# Changes to a minibinder designed against aphid S-phase kinase-associated protein 1

The target is S-phase kinase-associated protein 1 from aphids (Aphididae).

Target sequence: MHRIKLQSADGEIFQVNFDIAKVSGTIITMIEDLGIEEGDGNFIPLPTTKGRILQKIINWATYHKDDPPTEDYDGSYEKRTDDLSDWDRDFVKLDQGTLFELMLSAKYLDIKGLVELTCKAIANIIRNRTPEQIREVFNIKNDFTAAEEEWVRKENDWCKEN

Starting binder sequence: SKFEEKLKKILKKFEKFLKEIEEFLEKDPDNPQKKKLQAILDAEIFELDEILKSENEKLFKEFLKNFENVVEFFREEIKKLKRR

Predicted complex (target, then binder):
Amino acid sequence: MHRIKLQSADGEIFQVNFDIAKVSGTIITMIEDLGIEEGDGNFIPLPTTKGRILQKIINWATYHKDDPPTEDYDGSYEKRTDDLSDWDRDFVKLDQGTLFELMLSAKYLDIKGLVELTCKAIANIIRNRTPEQIREVFNIKNDFTAAEEEWVRKENDWCKEN
Amino acid sequence: SKFEEKLKKILKKFEKFLKEIEEFLEKDPDNPQKKKLQAILDAEIFELDEILKSENEKLFKEFLKNFENVVEFFREEIKKLKRR
Repeated sequence: MHRIKLQSADGEIFQVNFDIAKVSGTIITMIEDLGIEEGDGNFIPLPTTKGRILQKIINWATYHKDDPPTEDYDGSYEKRTDDLSDWDRDFVKLDQGTLFELMLSAKYLDIKGLVELTCKAIANIIRNRTPEQIREVFNIKNDFTAAEEEWVRKENDWCKEN
Repeated sequence: SKFEEKLKKILKKFEKFLKEIEEFLEKDPDNPQKKKLQAILDAEIFELDEILKSENEKLFKEFLKNFENVVEFFREEIKKLKRR
């Protein structure tokens, strides 16, 4: 069994099986472009992914590496975008900062299933929330006065359509 | 169809909104607050794209109801960041 070494943005080295690494289109492309053979000891730098995020990606990939190919939606029965398996739902029980970093790293690494999962998680957090509730959930400080909030609301009326 | 005509009208308004946000986010892209806004925008665009592929009118109407709050949130945060 051959292993690939991944180097996180903060310099930590992770050794993973090739079956796990292949969930990432970016990593596969790097292996092909650099001529890295399985088990040859070379490492792949991941300059945008911190070690704690890379560990979560490896955990996700370990669980999902043998999943069947995603079926197209093009005529299948109704499926809601907020429908998550129990494992996926537990996996995304993360603070919002970690969730954002995870989504951004999944996009960089071209891990389609993980991008989809994290986008669904973020969209679920936003759903049916007011601007103030969104700021609270994502720990965004509101430094507007009441007058400034009223002024901003008046300028945003263009987005409301009868 | 009436659904397609309504969709095209809304997407034109959404396109103007997206262009404004893209221009703002490209300035100083390493700003942590702009990264949060980019992640939220990407999630909303992904959800919209999946709904359009499914052609599910019920889910699209639910998305639009939520999207007005998201637009208001973005414009408030953009104004806050422009005050600097």

Every structure and every effect on binding described here is predicted by computation, not measured.

1. Changing A to L at position 39, in the binder's second helix, greatly improves predicted binding. A39 touches only target F100, whereas L39 also reaches M103 and the side chain of K107. The larger hydrocarbon probably covers nonpolar surface that alanine leaves open. This variant becomes the working design.

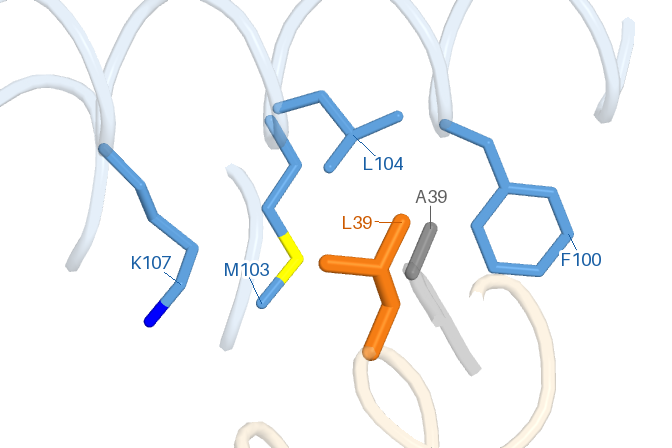
A to L at position 39 beside target F100, M103, L104 and K107, with the old side chain gray, the new one orange and target residues blue. Dashes in these pictures mark polar contacts in a single prediction; the discussion ignores those that don't recur across predictions.

2. With K to A at position 79, in the third helix, predicted binding is essentially unchanged. K79 only grazes target N156; the binder repositions, and A79 meets F144. The lysine seems to contribute little, and the working design stays as it is.

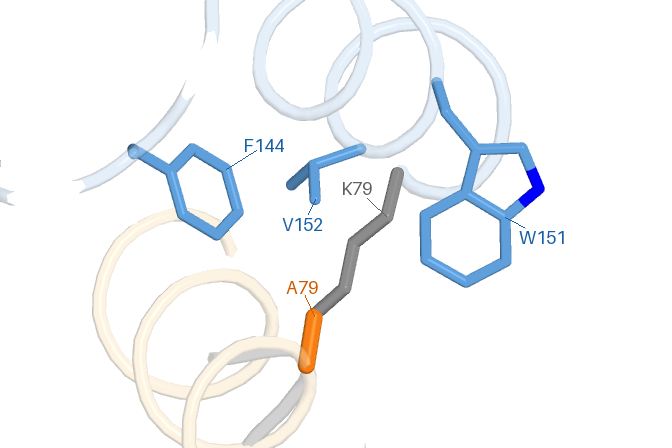
K to A at position 79 near target F144, W151 and V152, with the old binder superimposed on the new pose.

3. E to R at position 47, in the second helix, is predicted to impair binding. E47 rests against target A123 and forms a salt bridge with R127. The arginine instead brings positive charge near R127, and the binder moves. Trading attraction for repulsion likely explains the loss, and E47 stays.

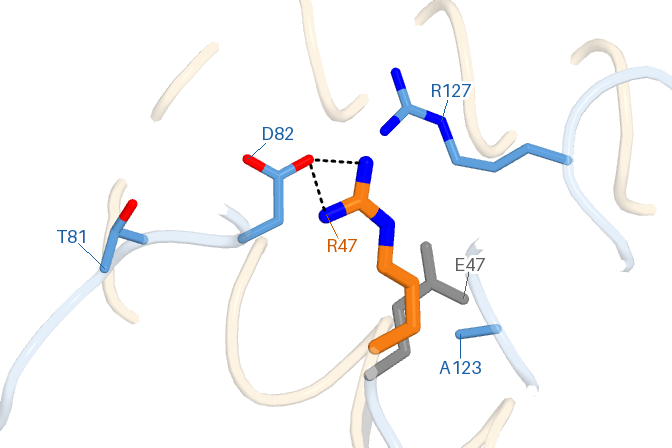
E to R at position 47 with target A123 and R127.

4. Combining F to A at position 46 with N to H at position 66 sharply reduces predicted binding. F46, in the second helix, covers target E116, C119 and K120, while alanine retains only C119. In the third helix, H66 touches target I126 but lacks the asparagine's hydrogen bond to the N128 backbone. Either loss could matter, and neither change is kept.

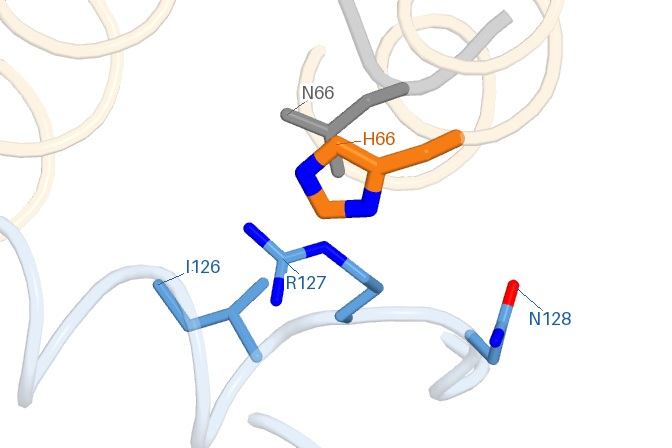
N to H at position 66 with target I126, R127 and N128.

5. Predicted binding is greatly reduced by A to Q at position 43, in the second helix. A43 sits against target C119 and I122, and with glutamine the binder cannot be placed reliably. The site probably has little room for a longer, polar side chain. The working design keeps alanine.

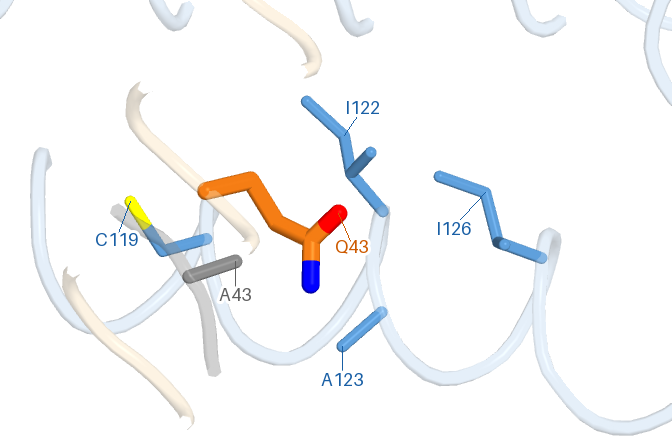
A to Q at position 43 with target C119, I122, A123 and I126.

6. F to M at position 73 and E to H at position 77, both in the third helix, are together predicted to impair binding. In a shifted arrangement, M73 keeps the ring's target partners, P131, I134, R135 and I140. H77 touches I140 and hydrogen-bonds to the K141 backbone but gives up the salt bridge to R135. That lost pairing is a plausible cause, though it is not tested alone. Both changes are dropped.

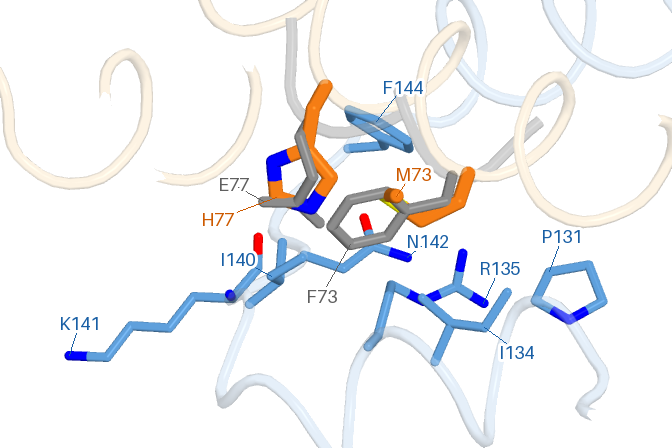
F to M at position 73 and E to H at position 77 near target P131, I134, R135, I140 and K141, with the old binder overlaid on the new pose.

7. K to L at position 79 leaves predicted binding about the same. Where the lysine brushes target N156, leucine lies against F144, W151 and V152. This looks like a good hydrophobic match, and the contacts do not explain the absence of a gain. The change is not adopted.

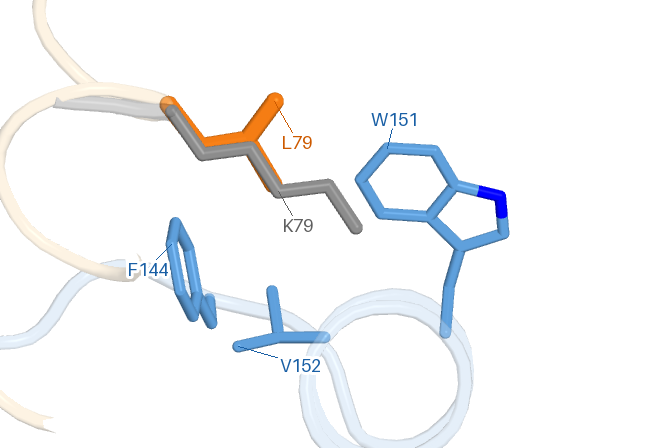
K to L at position 79 with target F144, W151 and V152, the old binder aligned to the new pose.

8. I to R at position 40, in the second helix, with F to H at position 73 is predicted to impair binding severely. I40 contacts target F100 and F138, and F73 lies against P131, I134, R135 and I140. The variant yields no trustworthy complex, perhaps because charged or polar groups are costly to bury on these largely nonpolar surfaces. Neither change is retained.

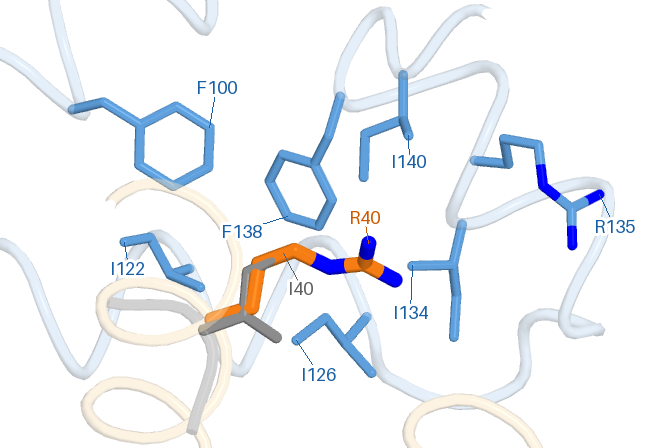
I to R at position 40 near target F100, I126 and F138, with the variant placed on the earlier design's pose.

9. The next variant has E to D at position 44, F to Y at 46, S to I at 54 and E to K at 72, and its predicted binding is greatly reduced. Beforehand, E44 touches target I126, F46 covers E116, C119 and K120, S54 grazes Y77, and E72 meets P131. The new binding arrangement is too uncertain to show which change is responsible, and all are set aside.

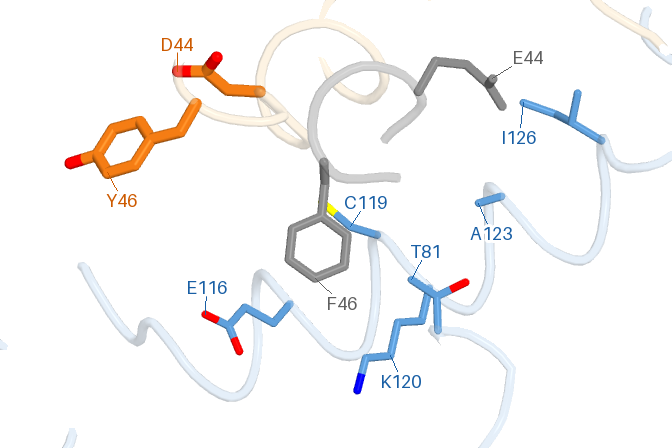
F to Y at position 46 and E to D at position 44 near target E116, C119, K120 and I126, with the variant overlaid on the earlier pose.

10. With I to M at position 40 and F to M at position 73, predicted binding is improved. M40 keeps target F100 and F138 and adds I126. As the binder resettles, M73 retains I134 and R135 and reaches F138, leaving P131 and I140. Flexible, nonpolar methionines may fit this surface more closely. Since M73 also appears in the unfavorable variant 6, its value may depend on the accompanying change. The pair enters the working design.

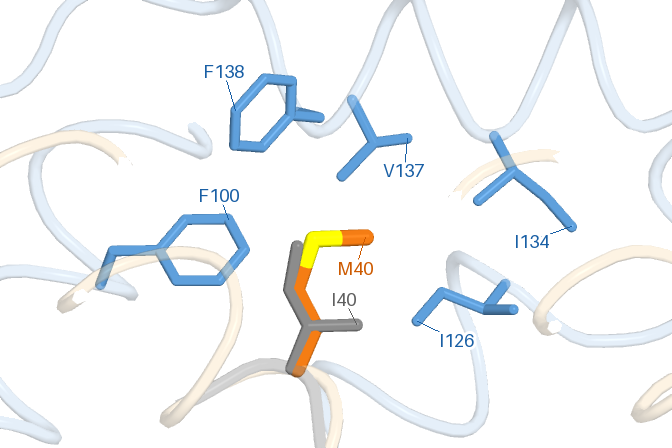
I to M at position 40 with target F100, I126 and F138, the old binder superimposed on the new pose.

11. L to K at position 59, V to A at 71, E to F at 76 and K to F at 79, all in the third helix, are jointly predicted to improve binding. Position 59 exchanges contact with target R80 for a salt bridge to D82. The other positions previously have little or no lasting contact. Now, with the binder repositioned, A71 meets target W158, F76 lies against F144 and V152, and F79 against F144, W151 and V152. The rings may jointly cover a patch where leucine alone brings no gain, but no single change can be credited. All four are carried forward.

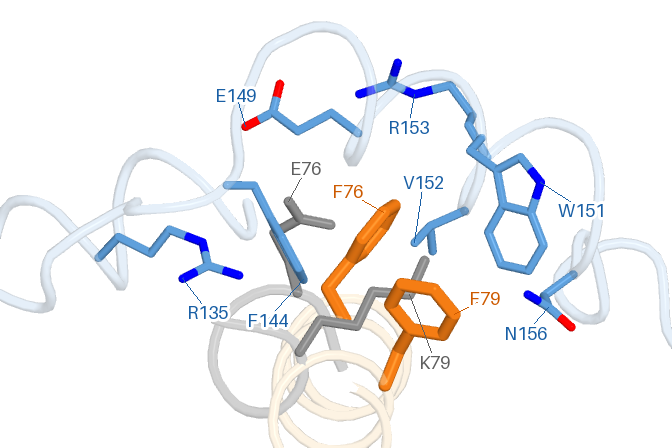
E to F at position 76 and K to F at position 79 with target F144, W151 and V152, the old binder overlaid on the new pose.

12. Predicted binding is greatly reduced by S to K at position 54, in the second helix, together with K to R at position 80, in the third. S54 has no lasting contact, and K54 only skims target Y77 and K79. R80 preserves the lysine's contact with target F144 and salt bridge to D143, and adds a hydrogen bond to the K141 backbone, but comes near the positive R135. Repulsion may contribute, though the contacts hardly explain so large a loss. Both changes are discarded.

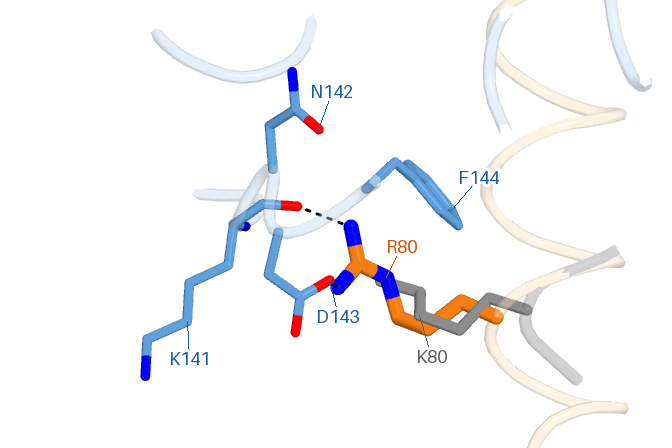
K to R at position 80 with target K141, D143 and F144, the old binder aligned to the new pose.

13. A to M at position 71, E to A at 72, F to L at 79 and R to L at 84 are predicted to impair binding greatly. Position 71 loses target W158, position 72 nearly loses P131, and L79 keeps V152 without F144 or W151. In the terminal loop, L84 cannot supply the arginine's salt bridge and backbone hydrogen bond to target D143. These losses may add up, and the working design stands.

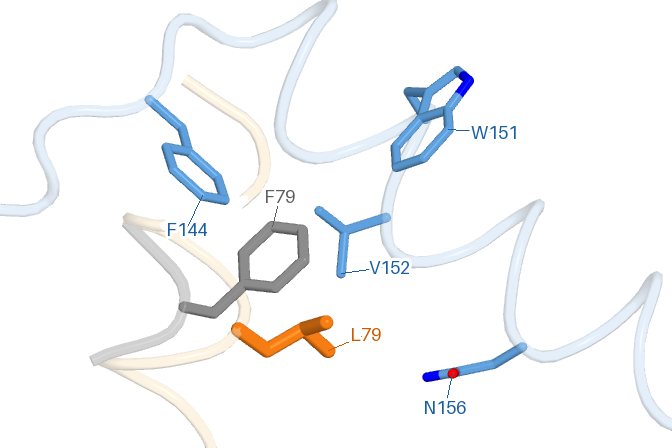
F to L at position 79 with target F144, W151, V152 and N156.

14. E to K at position 68, in the third helix, strongly reduces predicted binding. E68 has no stable target partner, whereas K68 touches C159 and K160, bringing positive charges together. Binder M40 also loses target I140, and M73 loses P131. Repulsion and a disturbed fit may both contribute, so E68 remains.

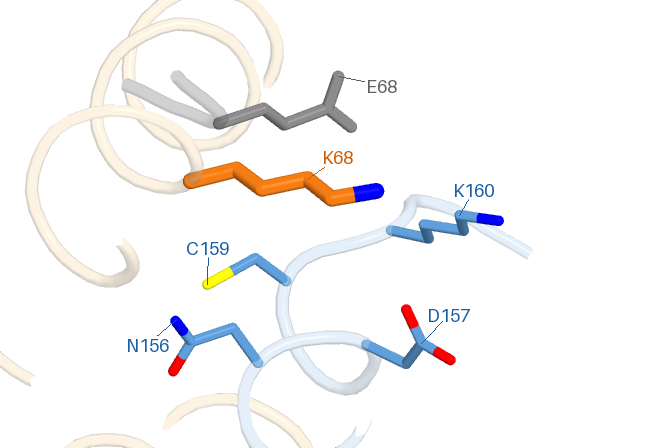
E to K at position 68 with target C159 and K160.

15. When E to K at position 68 is paired with E to L at position 72, predicted binding is again greatly reduced. K68 once more touches target C159 and K160. L72 keeps P131 and adds R153 and N156, while binder R75 loses target W158. The leucine's extra contacts apparently do not offset the lysine, and neither change is kept.

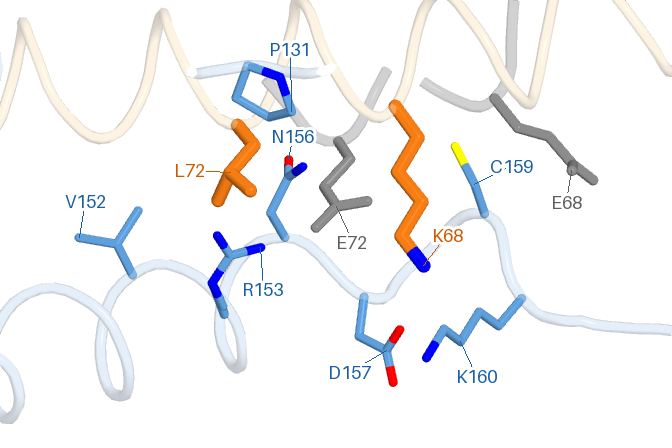
E to L at position 72 and E to K at position 68 with target P131, R153, N156, C159 and K160.

The best design overall is variant 11, which also carries the changes from variants 1 and 10. Its predicted binding is greatly improved over the start, and its interface is modelled with confidence.

Final binder sequence: SKFEEKLKKILKKFEKFLKEIEEFLEKDPDNPQKKKLQLMLDAEIFELDEILKSENEKKFKEFLKNFENVAEMFRFEIFKLKRR

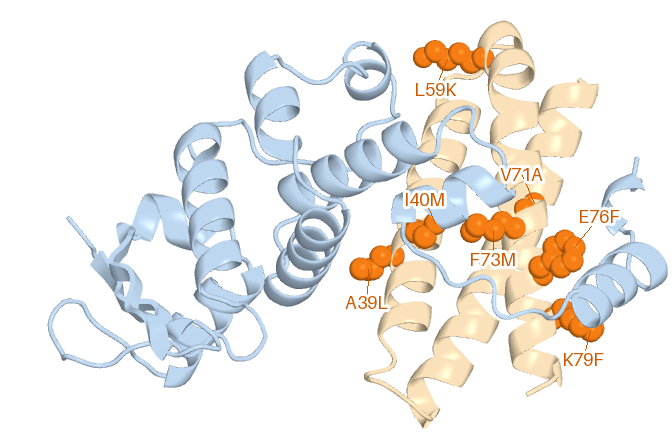
The final complex, with the target pale blue, the binder pale orange and side chains that differ from the start as orange spheres.

For this target, the predictions favor nonpolar side chains sized to their sites. In the binder's second helix, these are leucine at 39 against target F100, M103, L104 and K107, methionine at 40 against F100, I126 and F138, a small alanine at 43, and phenylalanine at 46 over C119. In the third helix they are methionine at 73 by target I134, alanine at 71 by W158, and phenylalanines at 76 and 79 on the F144, W151 and V152 patch. Of these preferences, only those at 39 and 43 rest on single changes.

Around this core, the favored design matches charges: binder D42 with target K107, E47 with R127, K59 with D82, E77 with R135, and K80 and R84 with D143. Binder N66 and N69 hydrogen-bond to the target backbone. The predictions argue against positive charge at 47 or 68 and glutamine at 43 and, less directly, against charged or polar groups at 40 and 73, replacing F46, or arginine at 80.